# Tuning a nanobody against a putative quinol monooxygenase

The target is a putative quinol monooxygenase from Exiguobacterium.

Target sequence: MKMYALIGKLVTRSGNRDKLVSILSEAAKEVGGIAGCEAYRVHVSLDEPDTVFVYEVWKSEETHQASLTIPEVKAYIDQARPILENVERIATLELRS

Starting nanobody, numbered sequentially along its chain: QVQLVESGGGLVQPGGSLRLSCAASGFTSSINFQSWVRQAPGEGFEWVSSISKRGKTVDGDSAKGRFTTSRDDAKNTLYLQMSNLQPEDTGVYYCATLNLKGEFDLDLSWGQGTQVTVSS

In silico complex, binder last:
Amino acid sequence: MKMYALIGKLVTRSGNRDKLVSILSEAAKEVGGIAGCEAYRVHVSLDEPDTVFVYEVWKSEETHQASLTIPEVKAYIDQARPILENVERIATLELRS
Amino acid sequence: QVQLVESGGGLVQPGGSLRLSCAASGFTSSINFQSWVRQAPGEGFEWVSSISKRGKTVDGDSAKGRFTTSRDDAKNTLYLQMSNLQPEDTGVYYCATLNLKGEFDLDLSWGQGTQVTVSS
């Protein structure tokens, strides 16, 4: 079974980085309990003051997509949306070791 | 908009079977992903199983070996065939559809649910 990983880059509206970190840290606790989620890690950029990276590992791409149909997950996304300037999936990865 | 109507729930004895249906109408061509999700009394939502636009199914732990998700594209209808039902399977079963427009731009629809009750 080959695990599916992704790295997302989230740029906040100026001054909102720590608020985004708070929202995503709460999401990480909920998402980490979902069947098929192996990792959900929130990182702040050391180079860009309003930038957050999220590293996620799932048993499959489909389990990641299935998580998005869960109301609690959507609620966290809705909380984050107003403070975001840009969101980009910068890598999708297949775990090999 | 996508409208969803679940049906097929009811009262069954342990070990019994049910087939749930979810009829979709409206702008169904935009659906990327479909799921069955359930909620037992006093509990949060539990993901049951999903099917992708291309027809690949993935199952949660509670569904493996007992439940089969399928879809009839001609009828825009999602099915959940449940077998060997146990009291723990009691709850309201919802179908959900996802149109993923962007990373954080989700168009999620779900129906009113259908009650499944498995007598102890």
């Amino acid at each position: 079974m080959k695990m599916y990983a992704l790295i997302g880059k989230l740029v906040t509206r100026s001054g909102n980085r720590d608020k985004l970190v708070s929202i995503l840290s709460e999401a990480a606790k909920e998402v980490g309990g979902i069947a098929g989620c192996e990792a959900y890690r929130v990182h702040v950029s050391l180079d860009e003051p309003d930038t957050v990276f999220v590293y996620e590992v799932w048993k499959s791409e489909e389990t990641h997509q299935a998580s998005l149909t869960i109301p609690e997950v959507k609620a966290y996304i809705d909380q984050a949306r107003p403070i975001l300037e840009n969101v980009e999936r910068i890598a999708t990865l297949e775990l090999r070791s | 908009q996508v409208q969803l109507v679940e049906s097929g729930g009811g009262l069954v004895q342990p070990g019994g079977s049910l087939r749930l249906s979810c009829a979709a109408s409206g702008f169904t061509s935009s659906i990327n992903f479909q799921s069955w999700v359930r909620q037992a009394p006093g509990e949060g939502f539990e993901w049951v199983s999903s099917i992708s636009k291309r027809g690949k199914t993935v199952d949660g732990d509670s569904a493996k070996g007992r439940f089969t998700t399928s879809r009839d594209d001609a009828k825009n209808t999602l099915y959940l065939q449940m077998s060997n039902l146990q009291p723990e399977d009691t709850g309201v079963y919802y179908c959900a559809t996802l149109n993923l427009k962007g990373e954080f731009d989700l168009d999620l629809s779900w129906g009113q649910g259908t009650q499944v009750t498995v007598s102890s």

All structures and outcomes here are computed by a structural model, so they are plausible predictions that no measurement has confirmed.

## Design 1

The binder's S35, in CDR1, hydrogen-bonds to target T69, and its L108, in CDR3, rests against target T69 and K74. Would swapping the running best, for now the starting nanobody, for the S35→R, L108→Y variant improve predicted binding?

No, it is a large setback. The model cannot place this binder reliably. Both new side chains are much bigger and may crowd the target helix at T69.

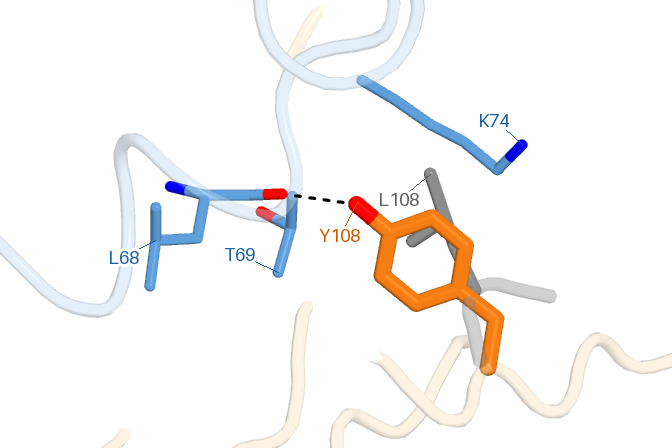
L108→Y beside target L68, T69 and K74, with the old side chain gray, the new one orange and target residues blue. Dashes in these pictures mark polar contacts in a single prediction; only those that persist from model to model count as bonds in the text.

## Design 2

In CDR3, E103 touches target V87 and forms a salt bridge with R89, while the binder's D105 grazes target R81. If E103→Q and D105→F went in, would the modelled complex be more or less stable?

About equally stable, so neither is kept. Neither new residue holds a lasting contact, and the binder's F104 loses target L10, I77 and R81. A new backbone hydrogen bond from framework F45 to target E72 may compensate.

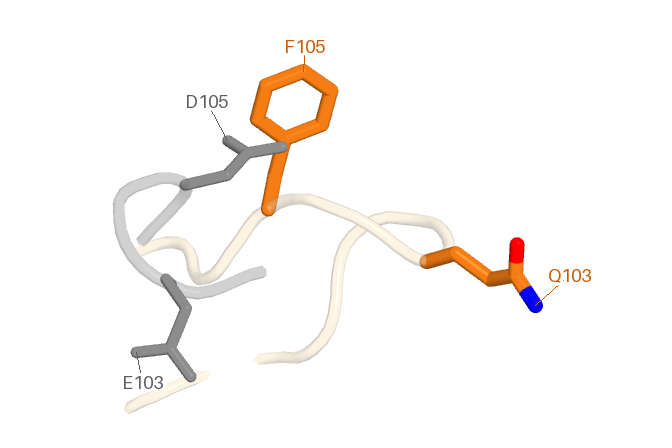
E103→Q and D105→F, with the old binder laid onto the new pose and no target residue near enough to draw.

## Design 3

The binder's S35 bonds to target T69, and its K56, in CDR2, makes a salt bridge with target E62. Are S35→Q and K56→R predicted to be harmful or helpful to the complex?

Harmful. No dependable pose emerges. Arginine preserves the positive charge, so the cause may be its different shape or glutamine's extra length.

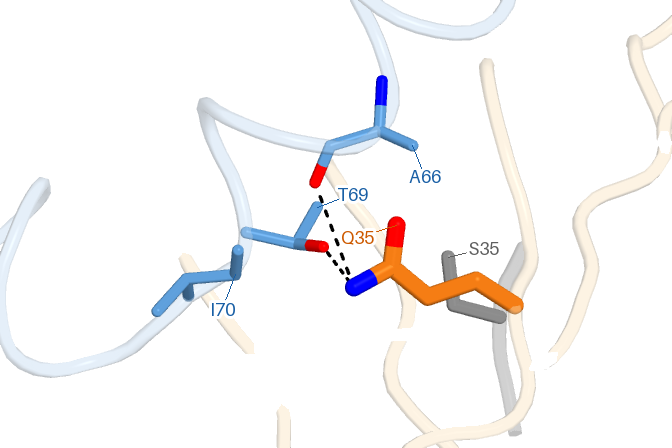
S35→Q near target A66, T69 and I70.

## Design 4

S35→T adds a methyl group to the binder's contact with target T69. L106→K replaces a CDR3 leucine lying against target L68 and I77. Does the pair help or hurt in the model?

It hurts, leaving the binding mode uncertain. A charged lysine is probably a poor partner for those hydrophobic residues, though threonine's branch could also be at fault.

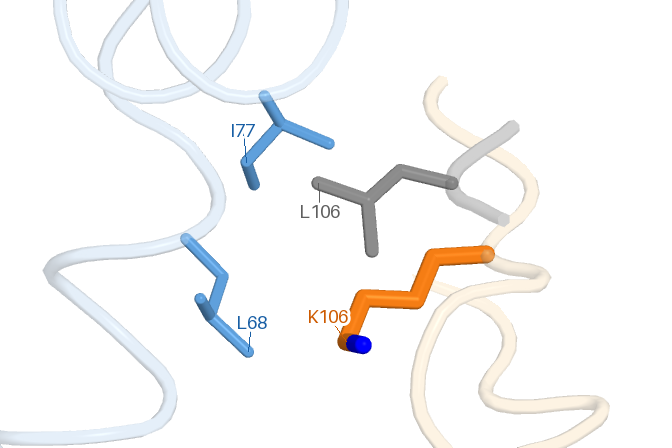
L106→K with target L68 and I77.

## Design 5

The binder's F33, in CDR1, covers target E62, Q65 and A66. Its F104, in CDR3, nestles among target L10, I77, L84 and V87, with a backbone hydrogen bond to R81. Do F33→G and F104→I send predicted binding up, down or leave it flat?

Down. The model finds no convincing arrangement. Glycine removes a side chain altogether and isoleucine reaches less far than phenylalanine, so both sites probably lose hydrophobic contact.

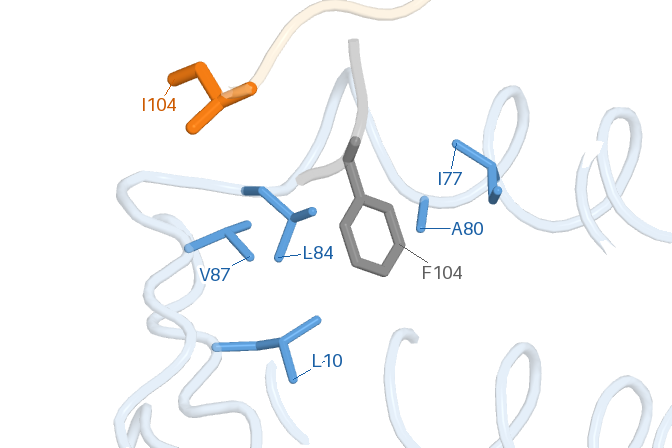
F104→I, laid onto the earlier design's pose, among target L10, I77, A80, L84 and V87.

## Design 6

The binder's K56 pairs with target E62, and its A96, at the base of CDR3, only brushes target T69. Is predicted binding enhanced by K56→N and A96→Y?

No, it is diminished, and the pose is unresolved. Asparagine cannot form the salt bridge, and tyrosine may not fit where alanine sat.

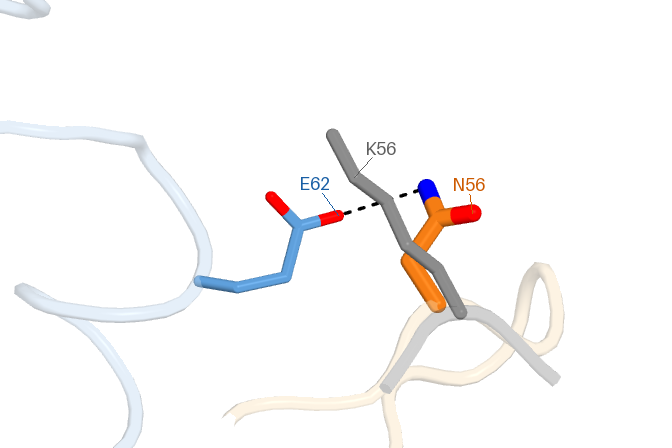
K56→N opposite target E62.

## Design 7

The CDR2 residues K56 and V58 both lean on target E62. Would replacing the running best with the K56→Y, V58→H variant improve the modelled complex?

No, it is a setback. The new contacts cannot be read with confidence, but trading a complementary charge and a compact valine for rings plausibly suits this glutamate poorly.

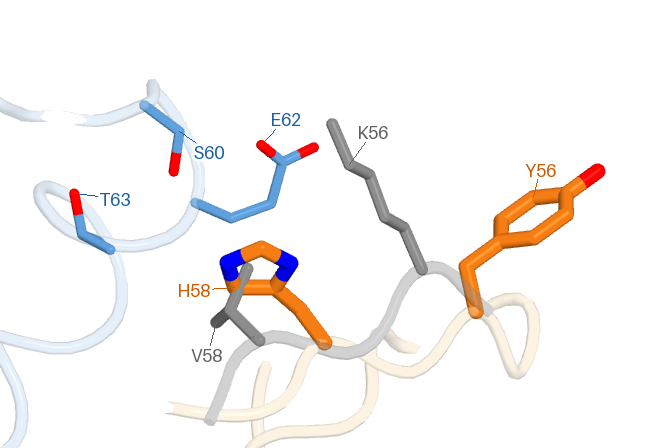
K56→Y and V58→H near target S60, E62 and T63.

## Design 8

In CDR3, L98 touches target L68 and T69, and L108 touches target T69 and K74. With L98→F and L108→V, would the predicted complex be more or less stable?

Less stable, with no trustworthy pose. Phenylalanine may be too bulky against the target helix, although the pairing hides each substitution's own effect.

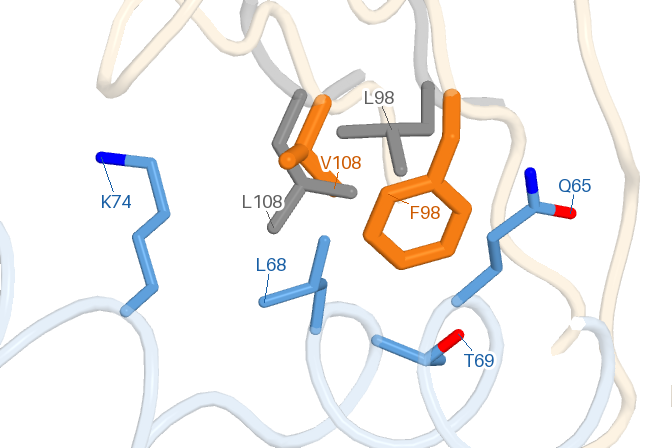
L98→F and L108→V along target Q65, L68, T69 and K74.

## Design 9

L98→I branches the binder's side chain facing target L68 and T69, and E103→D shortens the one bridging to target R89. Is this expected to be harmful or helpful?

Harmful. The model does not settle on a complex. Both substitutions preserve chemical character, which suggests that shape or reach matters at one or both sites.

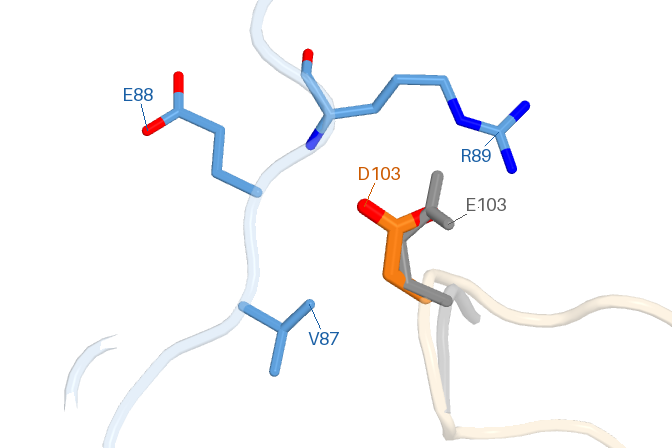
E103→D beside target V87, E88 and R89.

## Design 10

The binder's V58 touches target E62, and its E103 meets target V87 and R89. Are V58→Y and E103→D predicted to help or hurt?

They hurt, and the placement is doubtful. Aspartate features in a second loss, perhaps because it holds its charge on too short a side chain, but the bulky tyrosine could equally be responsible.

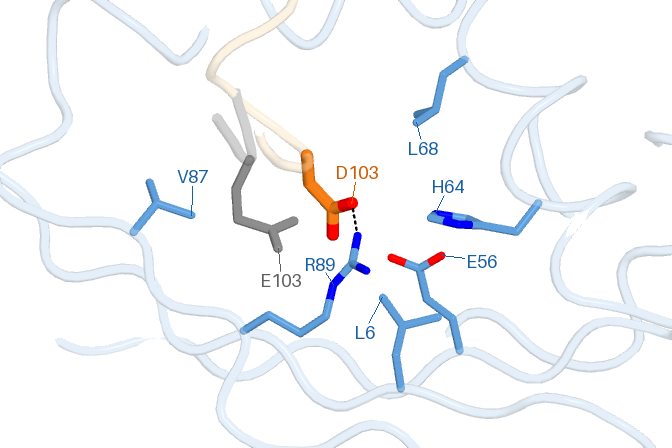
E103→D with target L6, E56, H64, L68, V87 and R89.

## Design 11

The binder's F33 lies across target E62, Q65 and A66, while its G102, in CDR3, has no regular partner. Do F33→L and G102→N move predicted binding up, down or leave it flat?

Up, and this becomes the running best. L33 keeps target Q65 and A66, and N102 stays clear of the target. Elsewhere, the binder's V58 gains target T63, its L98 gains Q65 and its L100 gains L68, although its S35 loses the bond to T69 and its E103 leaves V87. Leucine may let the binder settle differently on the helix, or asparagine may influence the loop's shape.

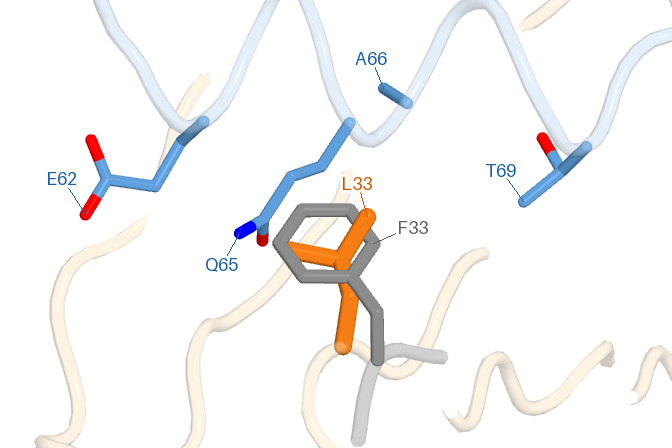
F33→L against target E62, Q65, A66 and T69.

## Design 12

The binder's S35 now only skims target T69. Its F104 sits among target L10, I77, A80, L84 and V87, still bonded to R81. Do S35→D and F104→Y enhance modelled binding?

No, it is greatly diminished, and no reliable pose remains. Burying aspartate's charge could be costly, and tyrosine's hydroxyl may add to the penalty.

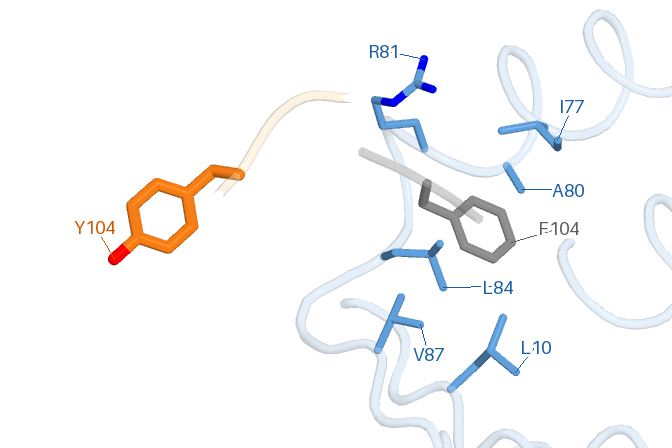
F104→Y, laid onto the earlier design's pose, with target L10, I77, A80, R81, L84 and V87.

## Design 13

In CDR3, L98 meets target Q65 and T69, and L100 meets target Q65 and L68. Would exchanging the running best for the L98→V, L100→I variant be a predicted improvement?

No, it is a setback. I100 keeps its partners, but V98 retains only target T69. The binder's S35 recovers its hydrogen bond and its F45 gains target E72, evidently without making up the difference. With phenylalanine, isoleucine and valine all appearing in losses, position 98 may prefer leucine's particular shape.

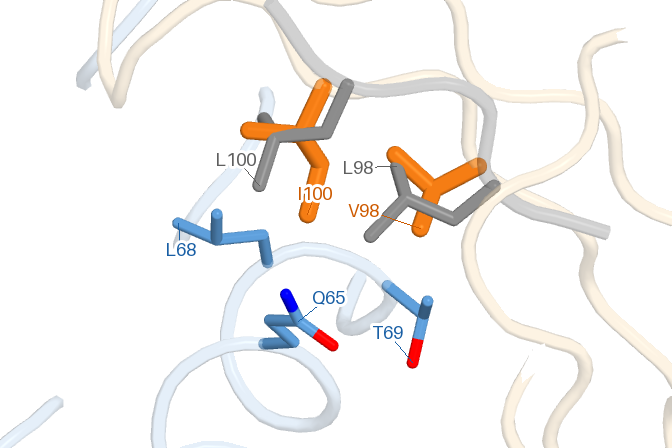
L98→V and L100→I beside target Q65, L68 and T69.

## Design 14

The binder's V58 touches target E62 and T63, and its F104 fills the hydrophobic patch around target L10 and I77. If V58→Q and F104→I went in, would the computed complex be more or less stable?

Much less stable, with no credible pose. As in design 5, isoleucine may underfill the patch, though the longer, polar glutamine could contribute.

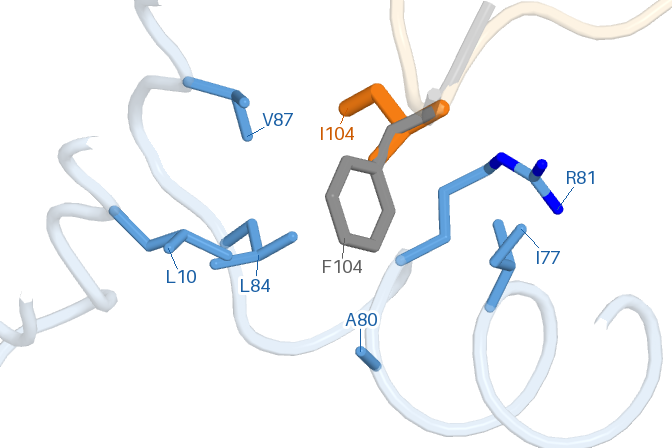
F104→I among target L10, I77, A80, R81, L84 and V87.

## Design 15

The binder's E103 now touches target L68, hydrogen-bonds to H64 and bridges to R89, but lies near the like-charged target E56. The binder's F104 occupies its hydrophobic patch. Are E103→Q and F104→Y harmful or helpful to the predicted complex?

Neither; they are roughly neutral and are not kept. Q103 touches target L6 and L68 and hydrogen-bonds to R89, while Y104 retains only target L10 and V87. Relief of charge repulsion may offset the poorer packing. Tyrosine is tolerated here, which points toward S35→D as the main problem in design 12.

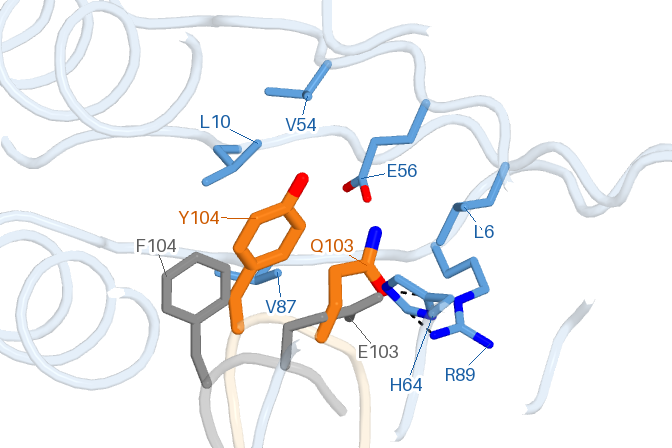
E103→Q and F104→Y with target L6, L10, V54, E56, H64, V87 and R89.

## Design 16

In CDR1, L33 rests on target Q65 and A66, and S35 is just within reach of target T69. Do L33→V and S35→D help or hurt predicted binding?

They hurt badly, and the model cannot position the binder. Valine may be too short, but aspartate is common to this large loss and design 12. Every replacement of S35 has accompanied a loss, suggesting little room there.

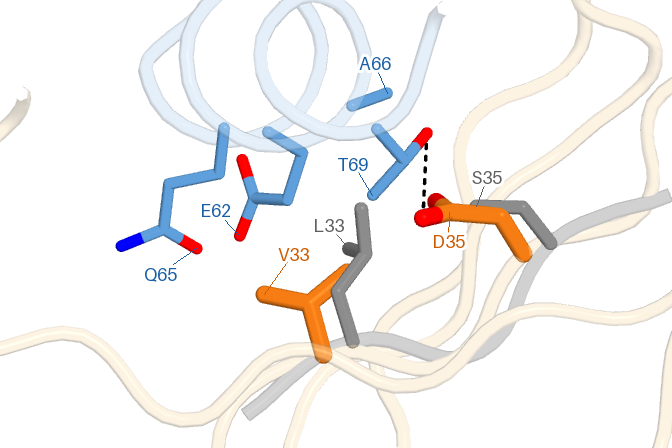
L33→V and S35→D near target E62, Q65, A66 and T69.

## Design 17

The binder's E103 lies by target E56, H64, L68 and R89, and its L108 lies against target T69 and K74. Is predicted binding up, down or flat with E103→L and L108→V?

Sharply up, giving a new running best. L103 contacts target V87, and V108 keeps T69 and K74. The binder's S35 regains its bond to target T69, and its F45 makes a backbone hydrogen bond to target E72.

The salt bridge is evidently dispensable. Removing a charge near target E56 may help, but glutamine also did that without a net gain, so hydrophobicity may matter too. V108 also appeared in the loss of design 8, and its share remains unclear.

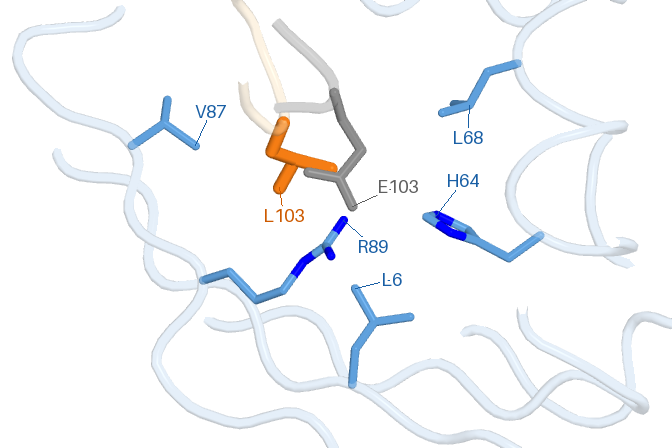
E103→L with target L6, H64, L68, V87 and R89.

## Design 18

The binder's L103 touches target V87, and its L106 touches target L68 and K74. Is binding expected to be enhanced by L103→Y and L106→F?

Yes, enhanced, and both pass into the running best. Y103 spreads over the target's strands at L6, G8, L10, V87 and R89, and hydrogen-bonds to E56. F106 adds target I77, while the binder's F104 trades target L84 for L24. Tyrosine seems well matched: its ring covers nonpolar surface, and its hydroxyl can donate to the carboxylate that glutamate likely repelled.

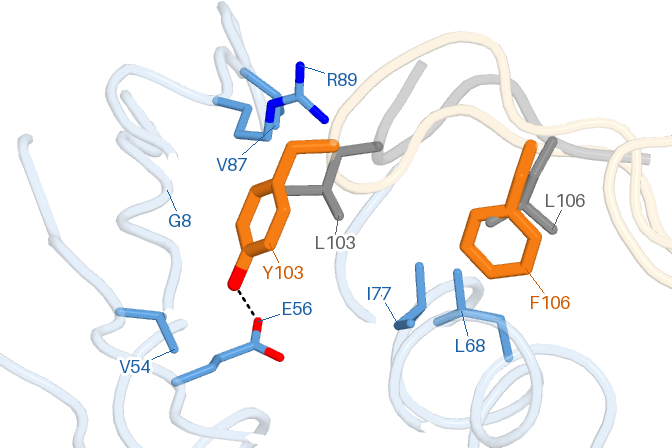
L103→Y and L106→F with target G8, V54, E56, L68, I77, V87 and R89.

## Design 19

The binder's Q34, in CDR1, has no persistent target contact, and its F106 meets target L68, K74 and I77. Would swapping the running best for the Q34→S, F106→L variant improve predicted binding?

No, it is a lateral change and is not kept. S34 also stays off the target, while L106 gives up target I77 and the binder's Y103 loses target V87. Undoing the phenylalanine appears to cost little, suggesting that Y103 supplied most of the previous gain, unless S34 masks a loss.

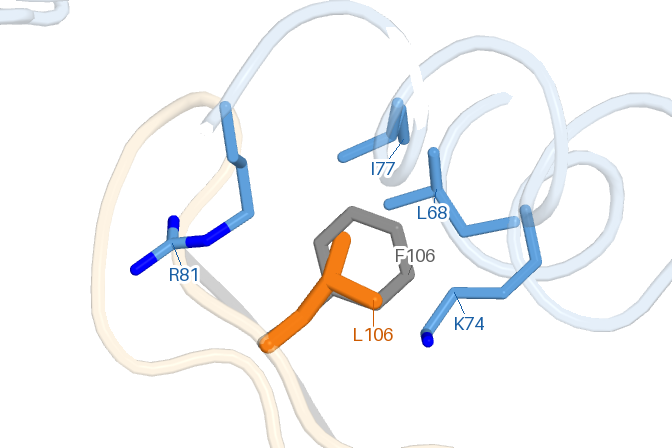
F106→L beside target L68, K74, I77 and R81.

## What this target wants from a binder

The best overall is design 18, carrying F33→L, G102→N, E103→Y, L106→F and L108→V. Its predicted binding is far better than the starting nanobody's, and its interface is modelled with confidence.

Final sequence: QVQLVESGGGLVQPGGSLRLSCAASGFTSSINLQSWVRQAPGEGFEWVSSISKRGKTVDGDSAKGRFTTSRDDAKNTLYLQMSNLQPEDTGVYYCATLNLKNYFDFDVSWGQGTQVTVSS

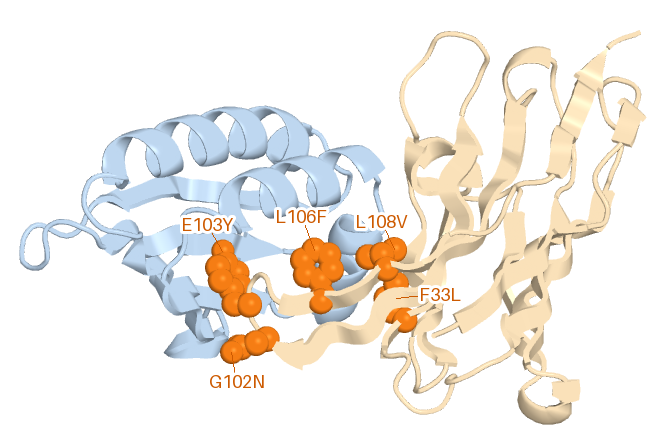
The whole final complex, with the target pale blue, the binder pale orange and side chains that differ from the start as orange spheres.

The predictions favor a largely hydrophobic CDR3. Tyrosine at binder position 103 covers the target's strands and bonds to E56, and phenylalanine at 104 sits among target L10, L24, I77 and V87. Against the target's helices, they favor leucine at 98 and 100, leucine or phenylalanine at 106, and a compact hydrophobic residue such as valine at 108.

In the other loops, they favor leucine at binder position 33, a small serine at 35 to bond with target T69, and lysine at 56 with valine at 58 beside target E62. The framework's F45, W47 and W110, never varied here, complete the modelled interface around target I70 and P71.

The predictions disfavor larger or charged residues at binder position 35, acids at 103, isoleucine at 104, lysine at 106, and replacements of K56, V58 or L98. Because substitutions always came in pairs, each preference is an inference, firmest where it recurs with different partners.